Designing a minibinder for a YokE-like PH domain protein

The target is a YokE-like PH domain-containing protein from Bacillaceae. The site lies mostly on its strands, where nonpolar patches and exposed backbone sit among positively charged lysines.

Target sequence: MQINKHIMDQINNNLDNNEEVLLSIPGKTAPTNPMLKFLPEISWLTKENMPILFVLTNHRILVYKSFVHQSITLVYSFNLSEISSFKDISGPLNGGIHFKLNDDRTFKFIFKKHRINEIIAYLQNEGL

Starting binder, 64 residues: EKNYTDEETYDKIYNILFDELDGDKMSLEVVERAWEKYKKEYGGSKVAEEFIKYLKKNPNDFPQ

Predicted complex (target, then binder):
Amino acid sequence: MQINKHIMDQINNNLDNNEEVLLSIPGKTAPTNPMLKFLPEISWLTKENMPILFVLTNHRILVYKSFVHQSITLVYSFNLSEISSFKDISGPLNGGIHFKLNDDRTFKFIFKKHRINEIIAYLQNEGL
Amino acid sequence: EKNYTDEETYDKIYNILFDELDGDKMSLEVVERAWEKYKKEYGGSKVAEEFIKYLKKNPNDFPQ
């Protein structure tokens, strides 16, 4: 998904002062632990194969649920200072990144493989 | 055949497209392949068909 002005306006409306978008990459959530399927709760964090727009800013990571007609909804975010580590978990067909937060939460995102080195470079430039 | 919400239908088509894209370019051929795979896996639906028509007219709007 190419980022157009309408989507950029929606993202910018959620930004803090002095915050700027560094990177926007379409992707999806990774498959979760099968045992989590039996929980009655529905959470964007546990949903598999959910289309997302992954946004890196100079302050945080923003994850948007992507919708038809270029509408997006913020489903979660975490500050860069909350990230303990990240790891390239790419396989043969798709790229992936695994984030671990200081509070032991983890997030897995899937991207097109050719975008992974770009994402890693930006994350490293932000000190991760 | 299950009844899917509109959002679930869009998500399923997105996932097929995600797998079908070669590089960054959406094309009519990619959309047609995604539609055929969707019909094979899930059957037809009006919501899916309308979304496919939208993508054919607006190939760069979703997902790349």
């Amino acid at each position: 998904m190419q980022i157009n002005k309408h989507i950029m306006d929606q993202i910018n409306n959620n930004l803090d002062n002095n915050e700027e978008v560094l990177l926007s990459i379409p992707g999806k959530t990774a498959p979760t632990n099968p045992m989590l399927k039996f929980l009655p709760e529905i959470s964007w964090l546990t949903k598999e194969n959910m289309p997302i727009l992954f946004v890196l800013t100079n302050h945080r990571i923003l994850v948007y649920k992507s919708f038809v007609h270029q509408s997006i909804t913020l489903v979660y975010s975490f500050n860069l200072s909350e990230i303990s580590s990240f790891k390239d978990i790419s396989g043969p067909l798709n790229g992936g990144i695994h984030f671990k937060l200081n509070d032991d939460r983890t997030f897995k995102f899937i991207f097109k493989k050719h975008r992974i080195n770009e994402i890693i470079a930006y994350l490293q430039n932000e000190g991760l | 055949e299950k009844n899917y919400t509109d959002e679930e239908t869009y998500d399923k088509i997105y996932n097929i497209l995600f797998d079908e894209l070669d590089g960054d370019k959406m094309s009519l051929e990619v959309v047609e392949r995604a539609w055929e795979k969707y019909k094979k896996e899930y059957g037809g639906s009006k919501v899916a068909e309308e979304f496919i028509k939208y993508l054919k007219k607006n190939p760069n709007d979703f997902p790349q």

At the start, the binder's first helix runs across these strands, near the target's Lys28, Lys65 and Lys112, while its loops and third helix add further contacts. All structures and changes in binding described here come from computation, not measurement. Each design makes one or two replacements in the running best, initially the starting binder.

1. What does Glu32→Asp do in the binder's second helix? The design ranks better, and Asp32 is carried forward. Neither side chain keeps a steady hold on the target here. The replacement shortens the side chain and preserves its negative charge, but the contacts do not explain the gain.

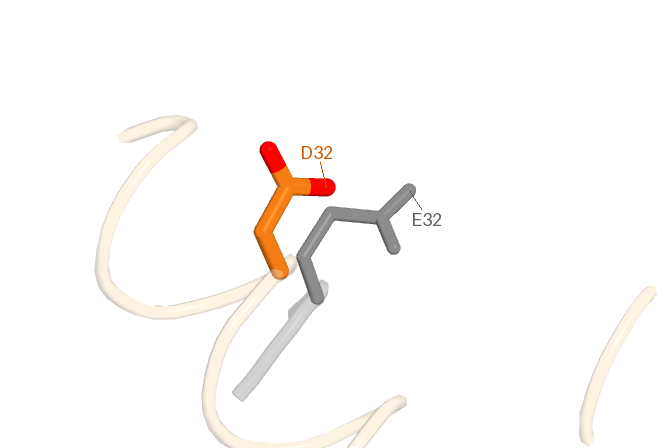
Glu32→Asp, with the old side chain gray and the new one orange; target residues, blue in close-ups, are too distant to appear here. In every panel, a dashed line is a polar contact in that particular model; some don't hold up in repeat predictions, and the text doesn't count them.

2. How does Pro63→Tyr fare in the binder's tail? It ranks far worse, so proline stays. Pro63 rests against the target's Pro26, whereas the tyrosine design cannot be placed on the target with confidence. The larger ring may not fit, or the tail may need proline's backbone restraint.

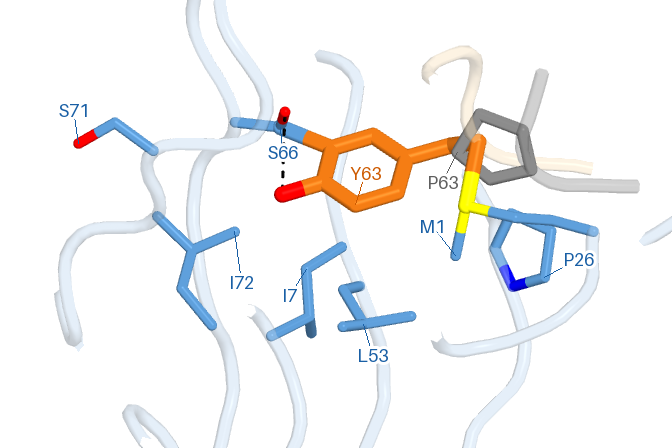
Pro63→Tyr, with nearby target residues including Pro26, Leu53 and Ile72.

3. What follows from pairing Asn15→Glu in the first helix with Asp61→Glu in the tail? Predicted affinity falls sharply, and neither is kept. The binder's Asn15 hydrogen-bonds to the target's Lys28 and Asn49 backbone, while Asp61 only grazes the target's Gln70. The new design has no reliable pose. Glutamate cannot donate a side-chain hydrogen bond as asparagine does, a plausible cause, although the two replacements are not separated.

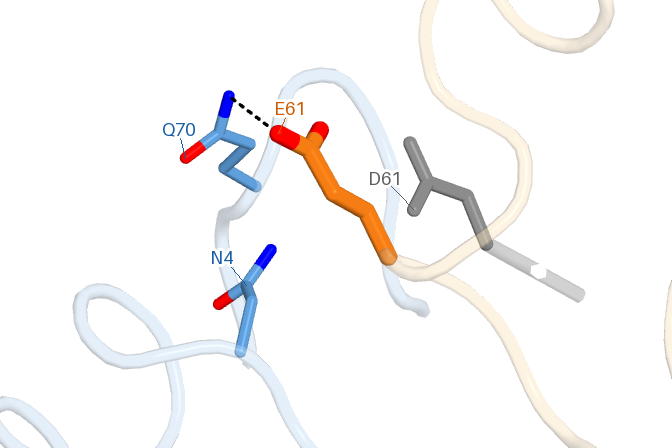
Asp61→Glu beside the target's Asn4 and Gln70.

4. What happens with Asn15→Thr alone? Predicted binding is greatly reduced, and Asn15 remains. Where asparagine links the target's Lys28 and Asn49, threonine gives no dependable placement at all. Polarity alone seems insufficient: threonine's short, branched side chain probably cannot reproduce the reach and bonding geometry of an amide.

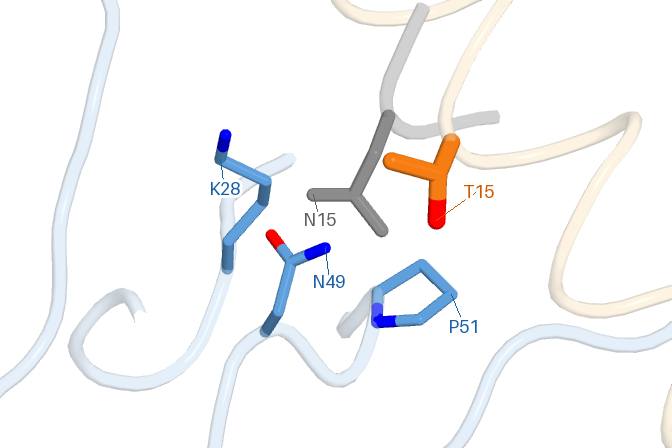
Asn15→Thr with the target's Lys28, Asn49 and Pro51.

5. How do Trp35→Phe in the second helix and Gln64→Val at the chain's end affect the design? It ranks far better and becomes the running best. Gln64 made a backbone hydrogen bond to the target's Arg115; Val64 instead nestles against the target's Pro26 and Leu53, a nonpolar patch suited to valine. Neither ring at binder position 35 makes steady contact. Elsewhere, the binder's Asp24 and Met26 meet the target's Met1 and its Tyr54 hydrogen-bonds to the target's Asn4, while its Pro63 leaves the target's Pro26. Better nonpolar packing may explain the gain, but either replacement could contribute.

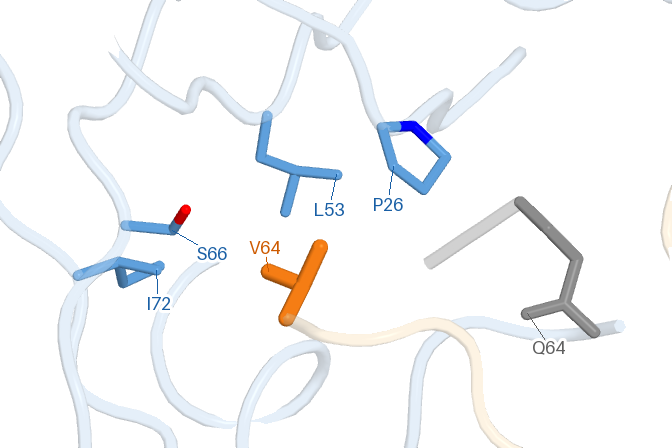
Gln64→Val near the target's Pro26 and Leu53, with the old binder laid onto the new pose.

6. Where does a design with Met26→Phe in a loop and Val47→Gly in the third helix rank? It ranks better, and both replacements are carried forward. Met26 lay against the target's Met1, whereas Phe26 lies against its Pro26 and Lys112, whose ring and long carbon chain plausibly suit an aromatic partner. Gly47 gives up only a glancing contact with the target's Val68. The pose shifts: the binder's Tyr14 and Asp32 gain hydrogen bonds to the target's backbone at Ile52 and Gln70 respectively, and binder Leu28 reaches target Pro26. Binder Asp24 loses its hold on target Met1 and His114. Neither replacement can be credited alone.

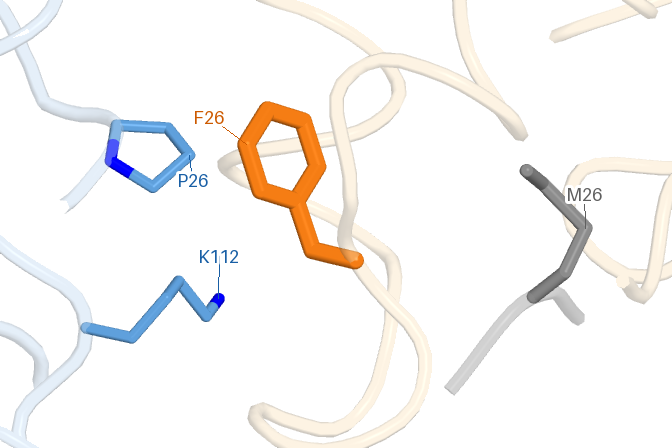
Met26→Phe with the target's Pro26 and Lys112, the old binder superimposed on the new pose.

7. What comes of Asp11→Ser in the first helix together with Leu21→Ala in the following loop? Predicted affinity falls steeply, and the pair is dropped. Ser11 still touches the target's Pro51 but cannot make aspartate's salt bridge to its Lys65. Ala21 preserves the backbone hydrogen bond to the target's Lys112. The binder also shifts, losing its bonds to the target's Ile52 and Gln70. The missing charge is a likely cause, though leucine's bulk may matter too.

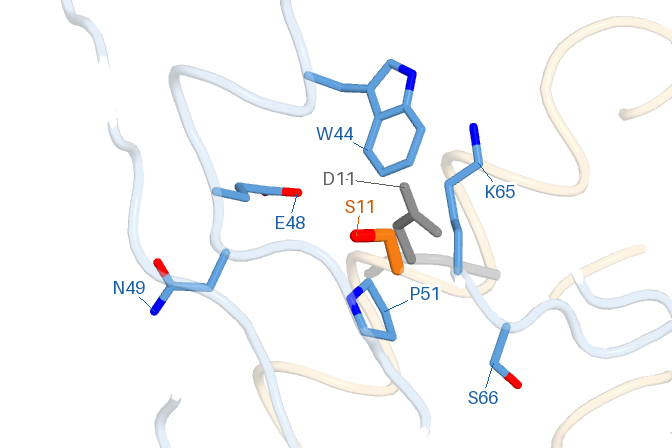
Asp11→Ser among target residues including Pro51 and Lys65.

8. Does reversing a charge with Glu29→Lys in the second helix matter? Predicted binding is essentially unchanged, so the running best stands. Glu29 brushes the target's Gln70, while Lys29 leans on its Ile3, and binder Glu7 gains a salt bridge to target Lys65. These contacts bring no clear benefit, suggesting that position 29 accepts either charge.

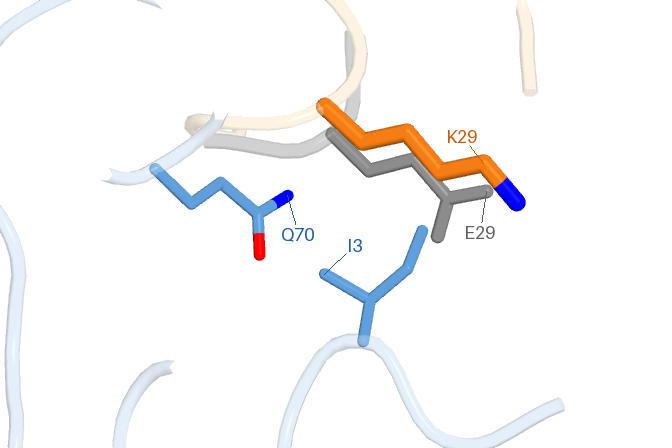
Glu29→Lys beside the target's Ile3 and Gln70.

9. What is the effect of Asn15→Gln combined with the loop replacement Asp22→Tyr? The design ranks about the same and is not adopted. Gln15 loses the bond to the target's Lys28 but keeps the one to its Asn49 backbone and packs against that residue. Tyr22 gives up a faint contact with target Lys112, and binder Asp24 regains target His114. Unlike glutamate and threonine, glutamine retains an amide, which may be what position 15 needs.

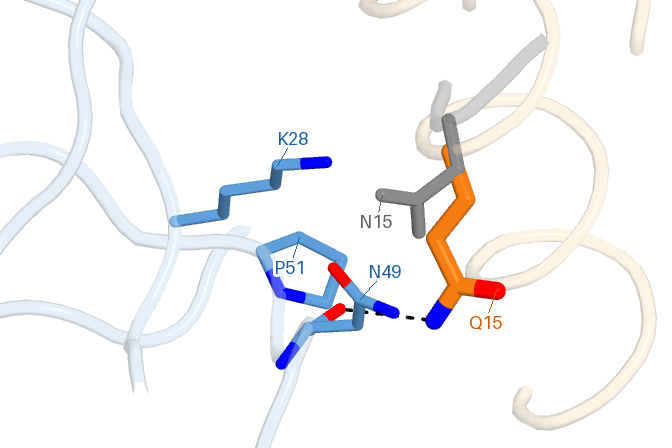
Asn15→Gln with the target's Lys28, Asn49 and Pro51.

10. How does the binder respond to Asp19→Gln in the first helix plus Phe26→Leu? Predicted binding is reduced, and both are discarded. Gln19 loses aspartate's salt bridge to the target's Lys28 and merely skims its Lys112. Leu26 still meets target Lys112 but no longer covers target Pro26, perhaps for lack of a broad ring. Binder Leu28 moves from target Pro26 to Ile7, and the bond to the target's Gln70 backbone disappears. Either replacement could be responsible.

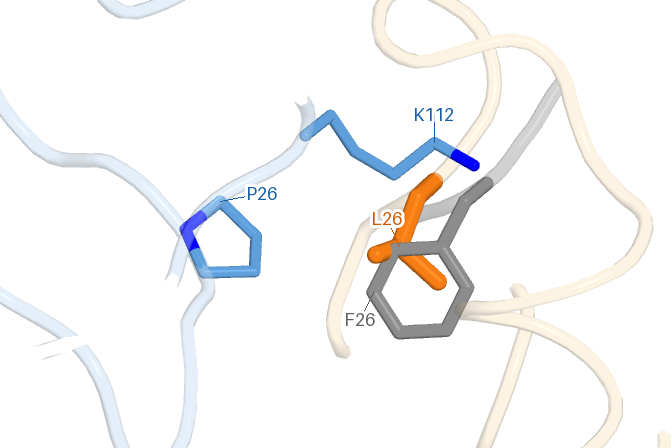
Phe26→Leu next to the target's Pro26 and Lys112.

11. What results from Glu7→Gln in the first helix and Val31→Ala in the second? This design ranks worse and is set aside. Gln7 keeps glutamate's contact with the target's Phe67, adds one with its Lys65 and hydrogen-bonds to its Ser66 backbone. Binder position 31 has no lasting target contact either way. The pose shifts, and despite other new contacts, binder Asp11 loses its salt bridge, Tyr14 its bond to target Ile52, and Leu28 its packing on target Pro26. Those losses may outweigh the gains.

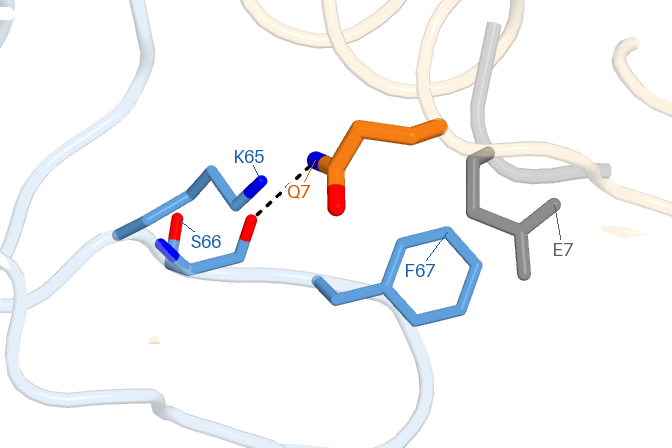
Glu7→Gln with the target's Lys65, Ser66 and Phe67.

12. How does Asp11→Asn fare alongside the loop replacement Gly23→Ala? The pair ranks far worse, leaving the running best in place. Asn11 has much the same shape as aspartate and stays against the target's Pro51, but forms no salt bridge with its Lys65. Ala23 loses glycine's light contacts with target Lys112 and His114. In the shifted pose, binder Glu7 pairs with Lys65 instead, while binder Asp19 parts from target Lys28. This again suggests a need for charge at position 11, although alanine could also strain the loop.

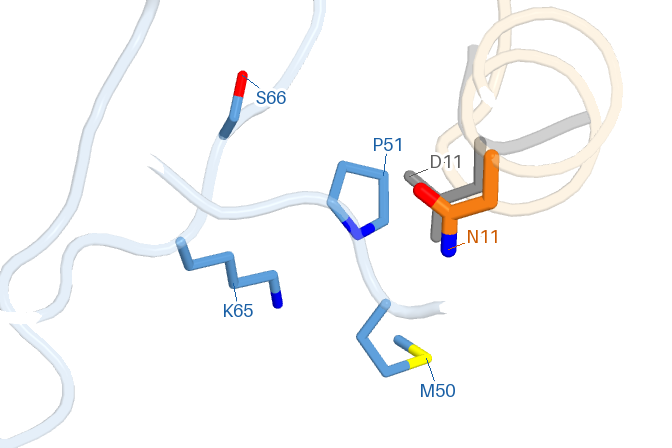
Asp11→Asn near the target's Met50, Pro51, Lys65 and Ser66.

13. What do two loop replacements, Asp22→Thr and Ser27→Ala, do together? They leave predicted affinity about where it was, and neither is retained. The old residues only graze the target's Lys112 and Met1 respectively, and the new ones make no persistent contact. Binder Glu7 and Asn15 pick up contacts without evident benefit. Both loop positions appear peripheral.

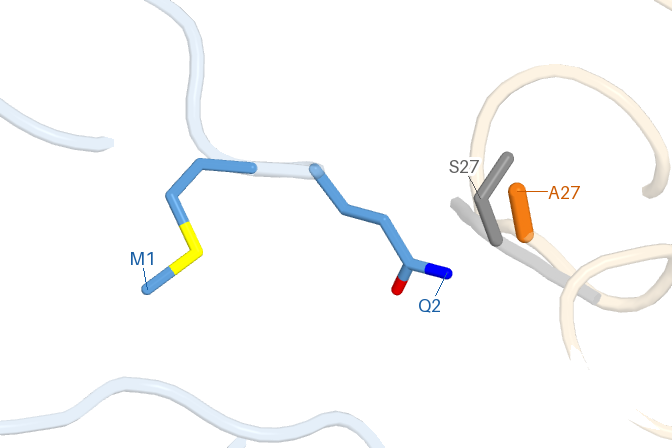
Ser27→Ala beside the target's Met1 and Gln2.

14. What if Asp19→Gln comes with Leu28→Met in the second helix? Predicted binding is roughly unchanged, and the running best stays. The salt bridge to the target's Lys28 is lost again, while Met28 trades leucine's contact with target Pro26 for target Ile7, Ser66 and Gln70. The bridge may be dispensable, which would point to Phe26→Leu as the trouble in design 10, unless methionine is compensating here.

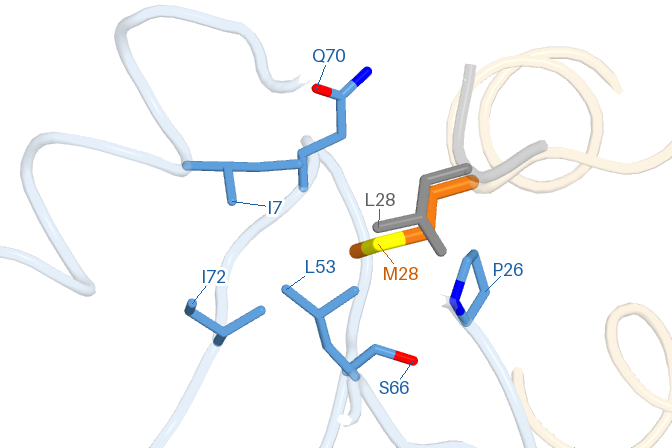
Leu28→Met among target residues including Ile7, Pro26, Ser66 and Gln70.

15. How does the loop take Leu21→Phe with Asp24→Ala? Predicted affinity falls, so neither goes forward. Leu21 makes a backbone hydrogen bond to the target's Lys112, which Phe21 hardly reaches. Binder position 24 brushes target His114 before and after. Since alanine at position 21 kept that bond, the bulky ring may be displacing the backbone, though its effect is not isolated.

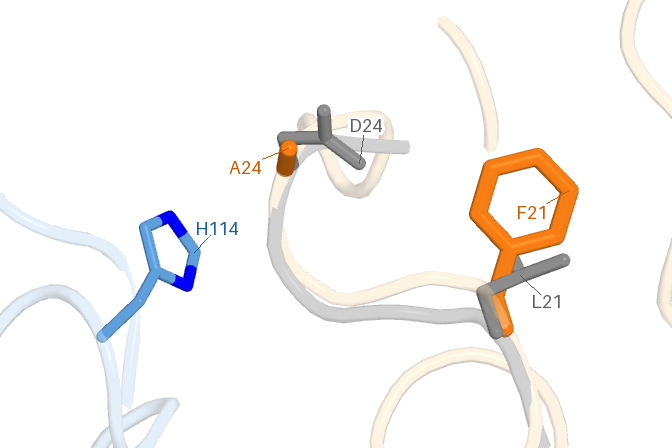
Leu21→Phe and Asp24→Ala with the target's His114.

16. What is the outcome of Asp11→Leu and Phe18→Val, both in the first helix? Predicted binding is severely reduced, and the design is rejected. Asp11 paired with the target's Lys65, while Phe18 spread across its Gly27, Lys28, Ile110, Phe111 and Lys112. No trustworthy pose emerges afterward. Leucine removes the charge and valine offers much less surface than the ring, so either could account for the loss.

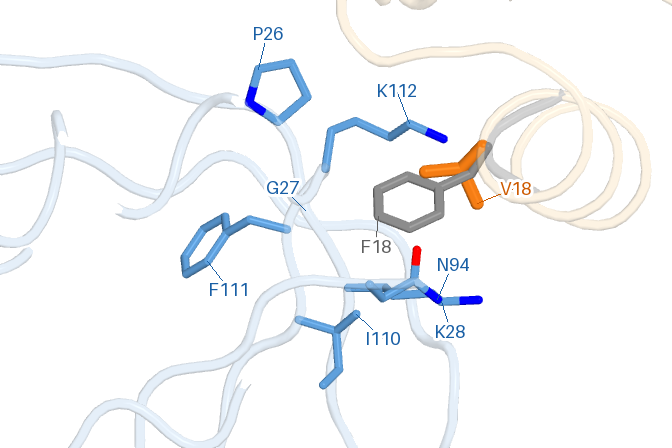
Phe18→Val laid onto the earlier design's pose, with target residues including Gly27, Lys28, Ile110, Phe111 and Lys112.

17. Where do Asp32→Glu and Phe35→Ile in the second helix leave the design? It ranks worse, and neither is kept. In the running best, Asp32 touches the target's His69 and hydrogen-bonds to its Gln70 backbone, and Phe35 sits against its Val68. Glu32 turns to target Ile3 instead, and Ile35 scarcely meets Val68. Binder Tyr10 also loses target Ser66, and binder Asn15 its bond to target Lys28. The shorter acid and the aromatic ring seem to fit this edge better as a pair.

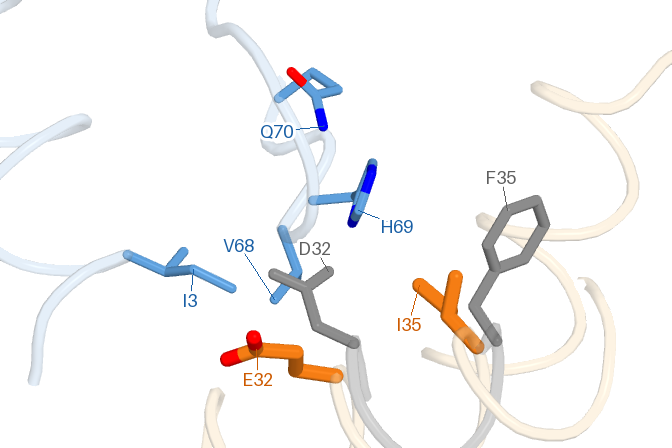
Asp32→Glu and Phe35→Ile with the target's Ile3, Val68, His69 and Gln70.

The best design overall is design 6, which carries Met26→Phe, Glu32→Asp, Trp35→Phe, Val47→Gly and Gln64→Val. It ranks far better than the start, and its interface is predicted with confidence.

Final sequence: EKNYTDEETYDKIYNILFDELDGDKFSLEVVDRAFEKYKKEYGGSKGAEEFIKYLKKNPNDFPV

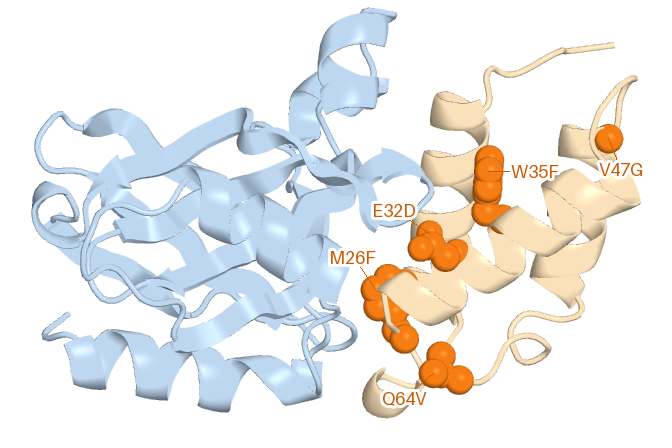
The whole final complex, with the target pale blue, the binder pale orange and side chains that differ from the start as orange spheres.

For this target, the predictions favor an interface carried by the binder's first helix. They point to a negative charge at position 11 facing target Lys65, an amide at 15 for the target's Asn49 backbone, and a broad aromatic ring at 18 between target Gly27 and Lys112. The binder's Tyr10 and Tyr14 add packing and hydrogen bonds, though neither was varied.

Around that helix, the favored binder has Phe26 against target Pro26 and Lys112, Leu21 with its backbone bonded to target Lys112, a short acid at 32 near target Gln70, Phe35 on target Val68, and a small nonpolar residue at 64. Most of these preferences rest on paired replacements and remain inferences. The predictions argue against neutralizing binder position 11, removing the amide at 15, shrinking the rings at 18 or 26, enlarging 21, or replacing Pro63 with tyrosine, and against gaining new contacts at the cost of the central ones.